# A minibinder against a Lactobacillus delbrueckii AAA family ATPase

The target was an AAA family ATPase from Lactobacillus delbrueckii, possibly a single domain of the protein. Its site comprised several largely hydrophobic strands with neighbouring helices and loops.

Target sequence: MARALLNTPKILFLDEPTTGLDPQTRQHIWETIQRLQKEQGMTIFLTTHYMAEASAADYVLILDHGKIVAEGSPISLKELYSYDRLKPYPKKEQNLDNILSSLSLNWNKVADHYEVELRNTMDAIDIVEGIRDQLQSFEVLHGTMDDVFLNITGRRLRE

Starting binder: MSEEEARENIRAPLERILRRQRRRGHGEIGIPVIFFGNVSEERRRQLIRIIREVLEELQREMEAQ

The predicted pose of the binder on its target:
Amino acid sequence: MARALLNTPKILFLDEPTTGLDPQTRQHIWETIQRLQKEQGMTIFLTTHYMAEASAADYVLILDHGKIVAEGSPISLKELYSYDRLKPYPKKEQNLDNILSSLSLNWNKVADHYEVELRNTMDAIDIVEGIRDQLQSFEVLHGTMDDVFLNITGRRLRE
Amino acid sequence: MSEEEARENIRAPLERILRRQRRRGHGEIGIPVIFFGNVSEERRRQLIRIIREVLEELQREMEAQ
């Protein structure tokens, strides 16, 4: 009985442990936290406003007004509450509205480019191939924990 | 770690976070991001249940003040 209790991993709770630090110091502390988790077998609970830290978690709770409003791995939360994006930048005078409207995907036009919601970044390949001659450039982006947080709470994380 | 020990480790930090959120008046949402190290799924569920219970207790106490 007592021997089993001595082997139980400790819980470490860190409240925004990297807030206000420069990027190099923040990375160093983050690496130290991860090392403690792995080497000591600790369970680490931390709060953060930095998306890289949230994305690296094993499991995430999202609190809003003192309640858990969503939970899961970063991957599962991004699947439920965000989407990947294709951002085509058309050549001068090119209009992609008709082509994009023929797709079964949500899209919108923003200033000098379009945004197309994707289920998977691989979906972008066929789209880009079909409009290649009309593009100046394009971006393909994964959904983020910022997207998740905004979708669930209606607010952005502090940057 | 017993359930009672886990509660003790969890309660004080959560209370500090919630009271800070309340004092800020809030356009800013405090978001605990929780890492679970090498714990079983069963233990993770237990810890999350404890967190939920502690949050509910703290909310009731803070509303009574």

The 65-residue binder had two helices with a strand between them. That strand formed backbone hydrogen bonds with target I44 and L46, while the first helix lay against target F13 and the second against target F45, Y59, L61 and I68.

All structures were computed, and each mutant's effect was judged from a predicted interface rather than measured. Each mutant was made from and compared with the parent, the best design up to that point. Residues belong to the binder unless marked as the target's.

## The strand and the second helix

I31M+R52W ranked far worse than the starting design. In the parent, strand residue I31 touched target F149 and L157, and R52 in the second helix lay against target I68 and formed a salt bridge with target E71. Tryptophan cannot supply that charge, but the mutant could not be placed reliably on the target, so the cause remained open.

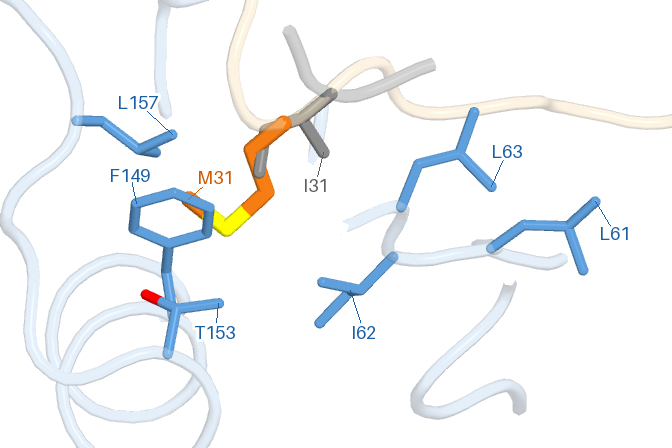
I31M, laid onto the parent's pose near target L61, F149 and L157, with the old side chain gray, the new one orange and target residues blue. Dashes in these pictures mark polar contacts in a single prediction; the description keeps to bonds found in a majority of the models.

R44T+I51L, both in the second helix, was expected to hurt. R44 had rested against target Y59, whereas the shorter threonine found no consistent partner. I51 had reached target F45 and L61, and leucine kept only L61. Either loss could have mattered.

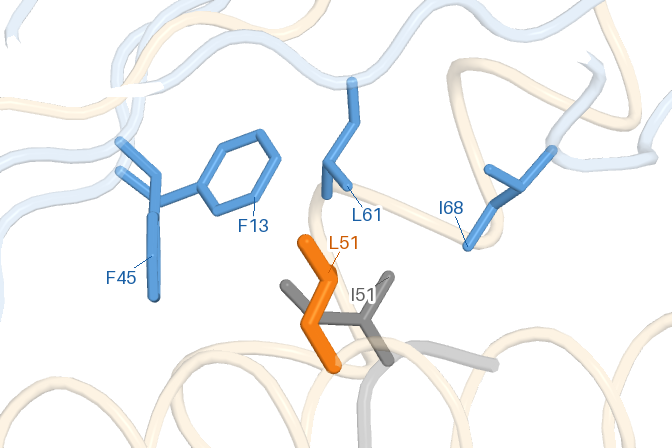
I51L with target F13, F45, L61 and I68.

I31A+I51A was predicted to be tolerated, and the parent was kept. A31 only grazed target T47, T48 and L61, and A51 only grazed target L61. Meanwhile M1, N9 and I10 replaced P13 and I17 against target F13. This rearrangement may have offset the smaller side chains.

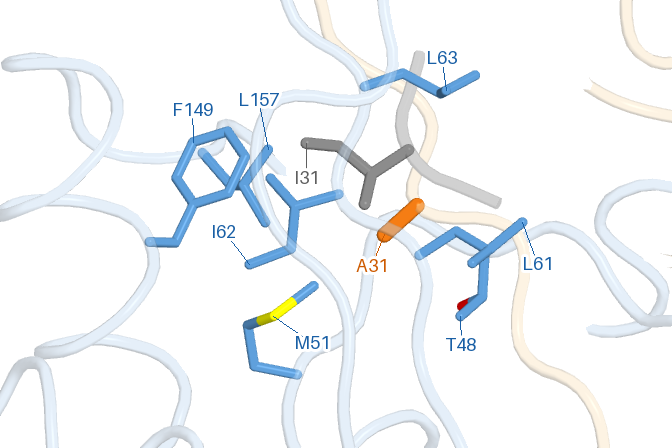
I31A with target T48, M51, F149 and L157.

I31V+V33A scored above the parent and replaced it. V31 kept target F149 and exchanged target L157 for M51. Further along the strand, A33 gave up valine's packing against target L46, T48, A54 and A57, and its backbone hydrogen bond moved from target L46 to T48. The smaller pair may have let the strand settle into a different register, though neither substitution was tested alone.

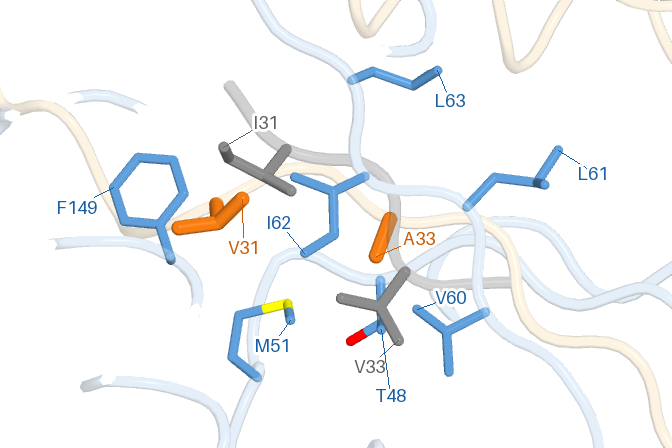
I31V+V33A with target T48, M51, L61 and F149, the old binder laid onto the new pose.

## The strand and its flanking loops

I34R+V39M ranked worse. Strand residue I34 had nestled among target F45, L61 and L63, with a backbone hydrogen bond to L61. In the altered pose, arginine merely brushed target T43, I44 and D58, while loop residue 39 touched target T43 both before and after. A charged side chain probably suited the hydrophobic patch poorly.

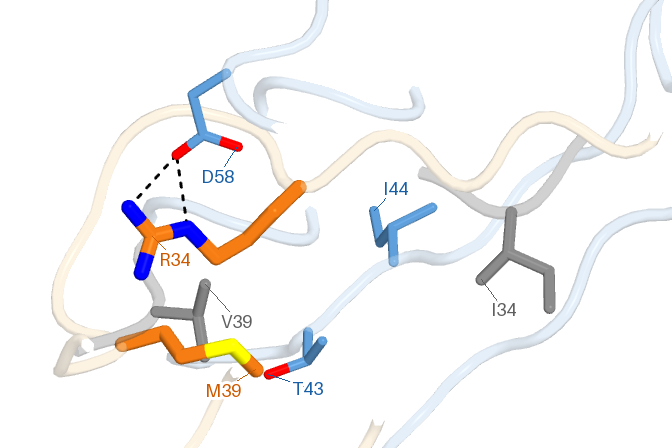
I34R+V39M with target T43, I44 and D58, the old binder laid onto the new pose.

R20H+G30R was predicted to be severely damaging. Histidine lost the salt bridge from R20, in the first helix, to target E16. Loop residue G30 had sat loosely by target H49 and L157, but the binder docked differently, with R30 against target Q37 and hydrogen-bonded to target I44 and D58. The lost charge pair, or crowding where glycine had been, may have disfavored the earlier arrangement.

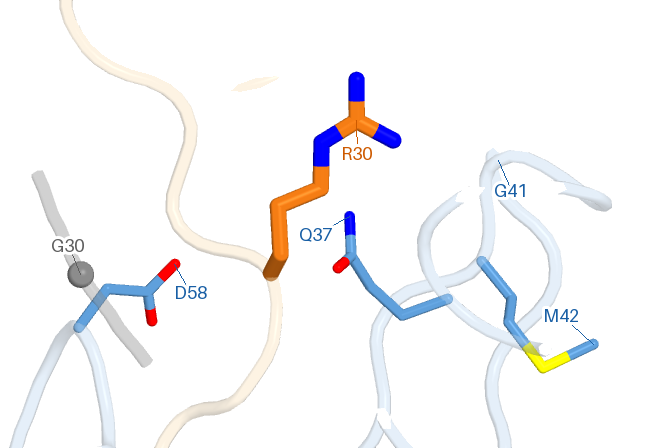
G30R with target Q37, G41, M42 and D58, the old binder laid onto the new pose.

F36P scored far below the parent. Just past the strand, F36 had covered target F45, Y59 and L61 and made backbone hydrogen bonds with target D58 and Y59. The binder moved, leaving proline beside target G41, M42 and T43. Proline has neither an aromatic ring nor an amide hydrogen, which plausibly cost both the packing and the backbone pairing.

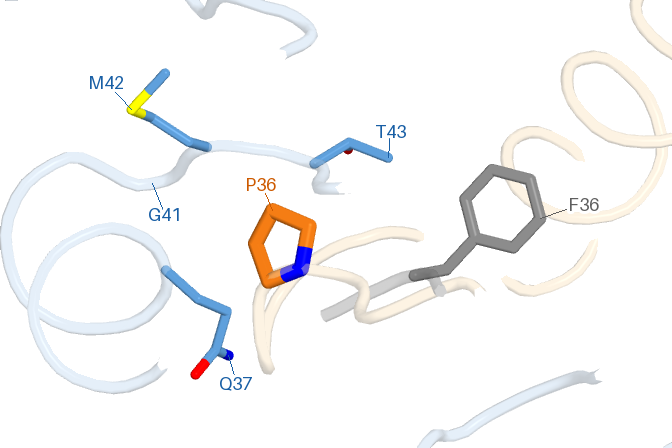
F36P with target G41, M42 and T43, the old binder laid onto the new pose.

V31D+F35H was expected to hurt. Aspartate retained target F149 but lost M51. Strand residue F35 had filled a broad pocket including target W30, L46, A54, A57 and V60. Histidine kept W30 and A57, gained target Q37 and I44, and moved its backbone bond from target L46 to I44. Both substitutions put polar groups against largely nonpolar surfaces, a likely penalty.

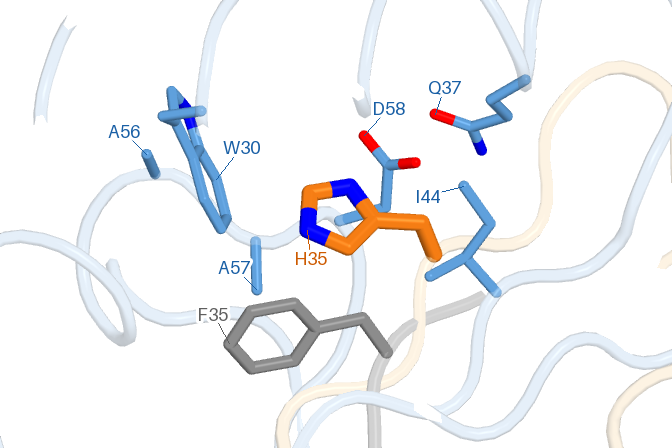
F35H with target W30, Q37, I44 and A57, the old binder laid onto the new pose.

## The helices and the loop after the strand

R44T on its own was predicted to be advantageous and was carried forward. Threonine again lost arginine's contact with target Y59, so the gain probably arose indirectly. As the binder repositioned, L14 met target F45, Q21 met target L63 and H26 met target H65, while R43 and L47 left target I11. The earlier result with I51L may have reflected that leucine or the different parent.

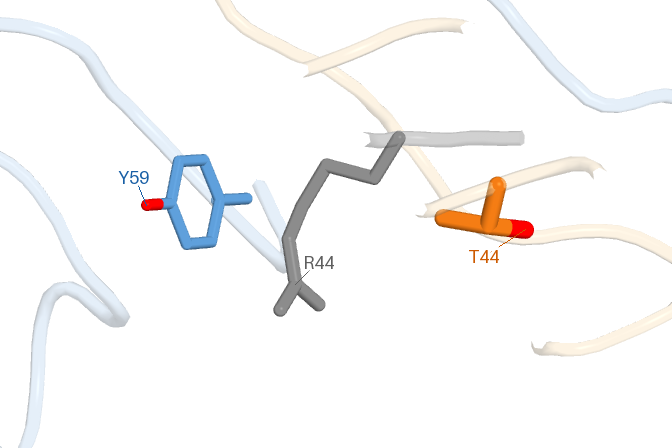
R44T with target Y59.

N38F ranked far worse. In the loop after the strand, N38 had lain against target G41 and shared a backbone hydrogen bond with it. Phenylalanine instead had a hydrogen bond involving backbone with target D58, and the contacts just gained by L14, Q21 and H26 disappeared. Asparagine readily adopts turn conformations, which a bulky aromatic residue may have resisted.

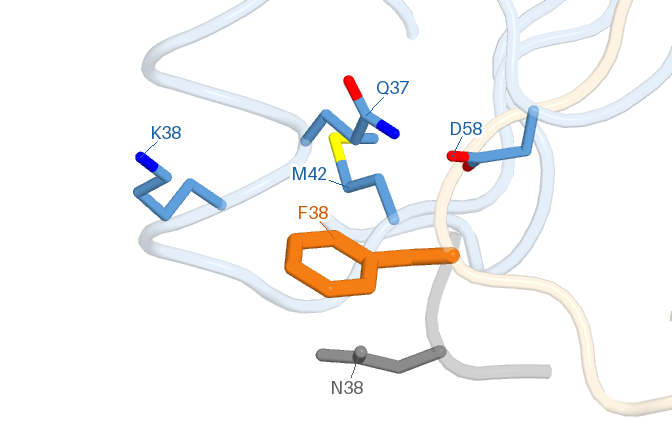
N38F with target Q37, K38, M42 and D58, the old binder laid onto the new pose.

L14V scored level with the parent and was not adopted. The shorter side chain, in the first helix, loosened its contact with target F45, and R52 left target I68. New contacts, including a backbone hydrogen bond between G30 and target L63, may have compensated.

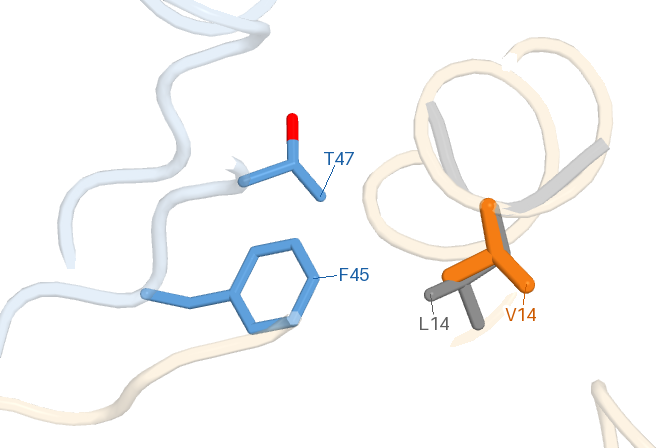
L14V with target F45 and T47.

L14V+L47K was predicted to be highly damaging. V14 moved from target F45 to F13 as the binder shifted. L47, in the second helix, had only skimmed target F13, whereas lysine lay against target I11 and T43. Since L14V alone was tolerated, the lysine was the likely cause, perhaps because its charge sat badly near hydrophobic residues.

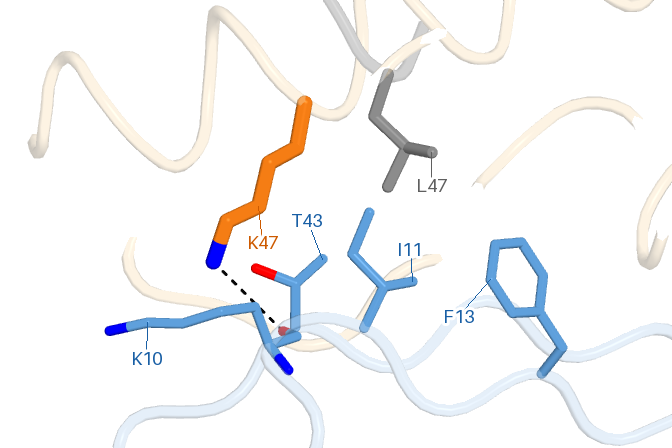
L47K with target K10, I11, F13 and T43.

Q21Y+N38H scored far below the parent. Q21, in the first helix, had hydrogen-bonded to the backbone of target L63 and G66, and N38 to target G41. The mutant had no dependable docked structure, so contacts could not explain the result, although it echoed the earlier replacement of N38.

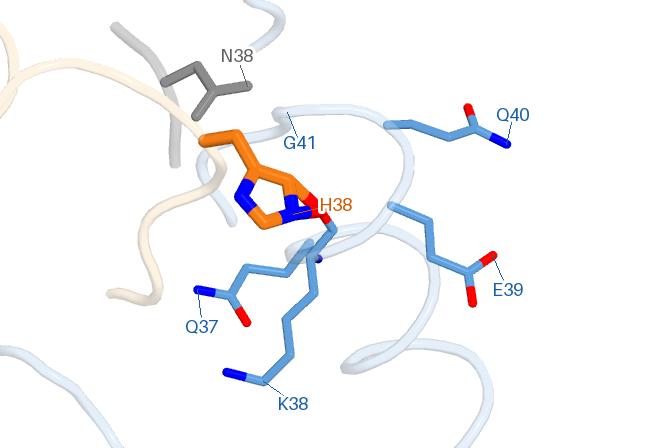
N38H with target Q37, K38 and G41.

L14V+T44R ranked better and became the parent. V14 now touched both target F13 and F45, while the restored R44 made only glancing contact with target D58. The first helix reseated, bringing P13 and I17 onto target F13 and I10 against target I11. L14V alone had been neutral, and T44R alone would have recreated an earlier, lower-ranked parent, so the benefit apparently depended on the combination.

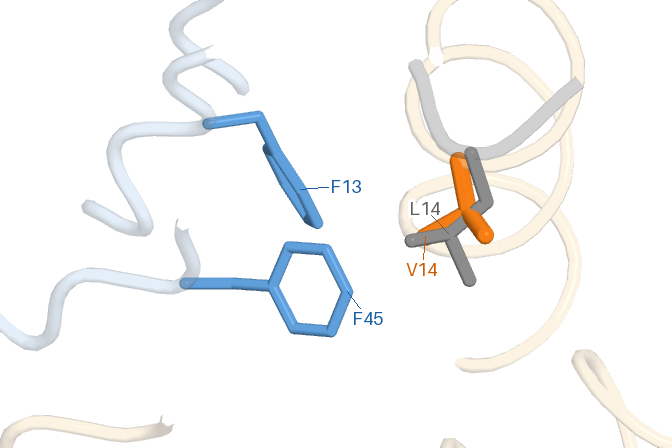
L14V with target F13 and F45, the old binder laid onto the new pose.

## The first helix and the start of the strand

Q21H+I29Q was expected to hurt badly. In this parent Q21 hydrogen-bonded to target D15, E16 and T47, and histidine kept only E16. Loop position 29 stayed peripheral, drifting from target H49 and L157 to F149 and R155. V14 and I17 both left target F13, suggesting that glutamine's polar network had helped seat the helix, though I29Q could have contributed.

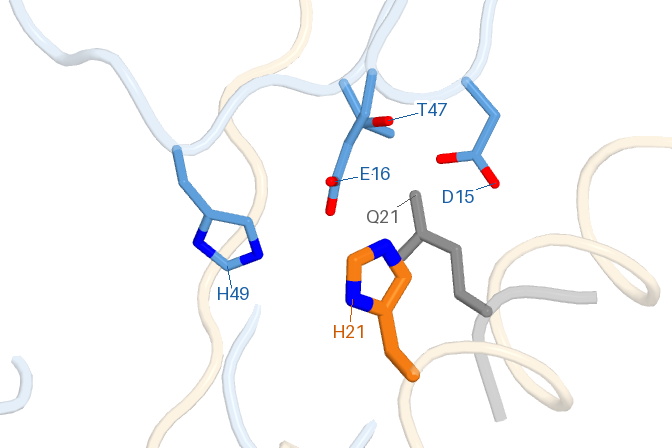
Q21H with target D15, E16, T47 and H49.

I17L+V31A scored below the parent. I17 had lain across target F13, D15 and F45, but leucine ended up by target T47, T48 and H49. A31 still touched target M51 and F149, although its backbone bond slipped from target T48 to H49. Both helix and strand were displaced, and neither substitution could be singled out.

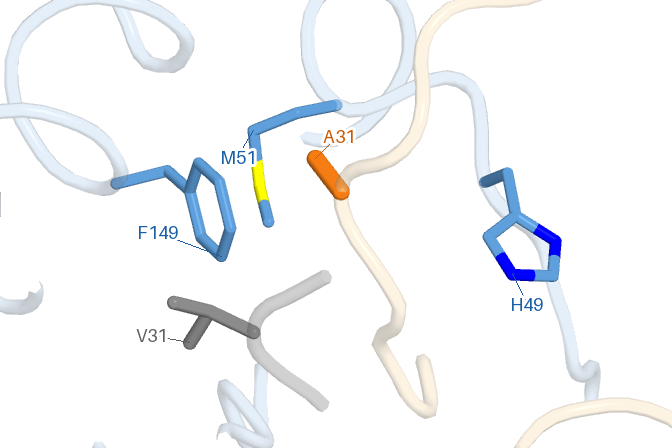
V31A with target H49, M51 and F149, the old binder laid onto the new pose.

P13M ranked far worse. Proline had touched only target F13, whereas methionine also reached target L14, D15, F45 and T47. However, the binder moved, V14 lost target F13 and I10 lost target I11. The longer side chain apparently made its contacts at the expense of its neighbours' fit.

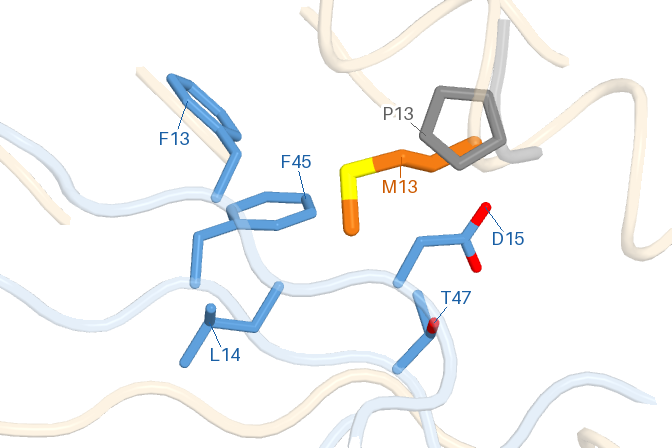
P13M with target F13, L14, D15, F45 and T47.

## The resulting interface

The best design was the L14V+T44R mutant, which differed from the start by L14V+I31V+V33A. It ranked far better than the starting design, and its interface was predicted with confidence.

Final binder: MSEEEARENIRAPVERILRRQRRRGHGEIGVPAIFFGNVSEERRRQLIRIIREVLEELQREMEAQ

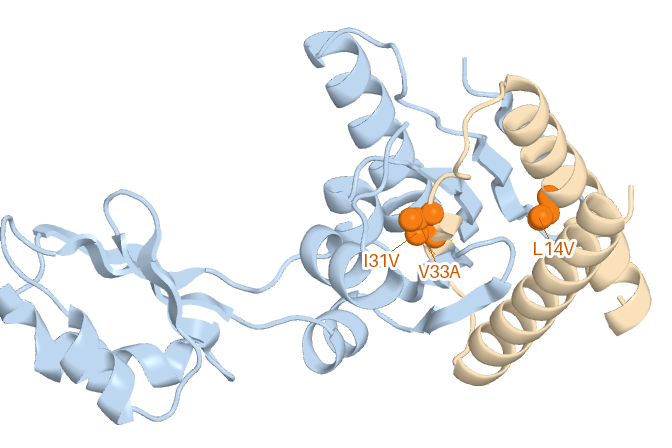
The final complex, with the target pale blue, the binder pale orange and side chains that differ from the start as orange spheres.

The predictions favored a strand paired through its backbone with target T48, L46 and I44. Compact V31 and A33 suited it, along with hydrophobic I34 and aromatic F35 against target W30, L46 and A57. In the following loop they favored F36 over proline, and N38, bonded to target G41, over bulkier rings.

On the first helix, the preferred arrangement put P13, V14 and I17 over target F13 and F45, with R20, Q21 and R24 answering the acidic patch at target D15 and E16. The second helix supplied nonpolar L47, I48, I51 and L55, plus a salt bridge from R52 to target E71. The best residue at position 44 depended on its context.

The predictions argued against methionine at 13 and, less firmly because they came in pairs, against charges at 31, 34 and 47, histidine at 35, and replacing R20 or Q21. Extra contacts at a single position did not make up for disturbing the fit of the helix and strand together.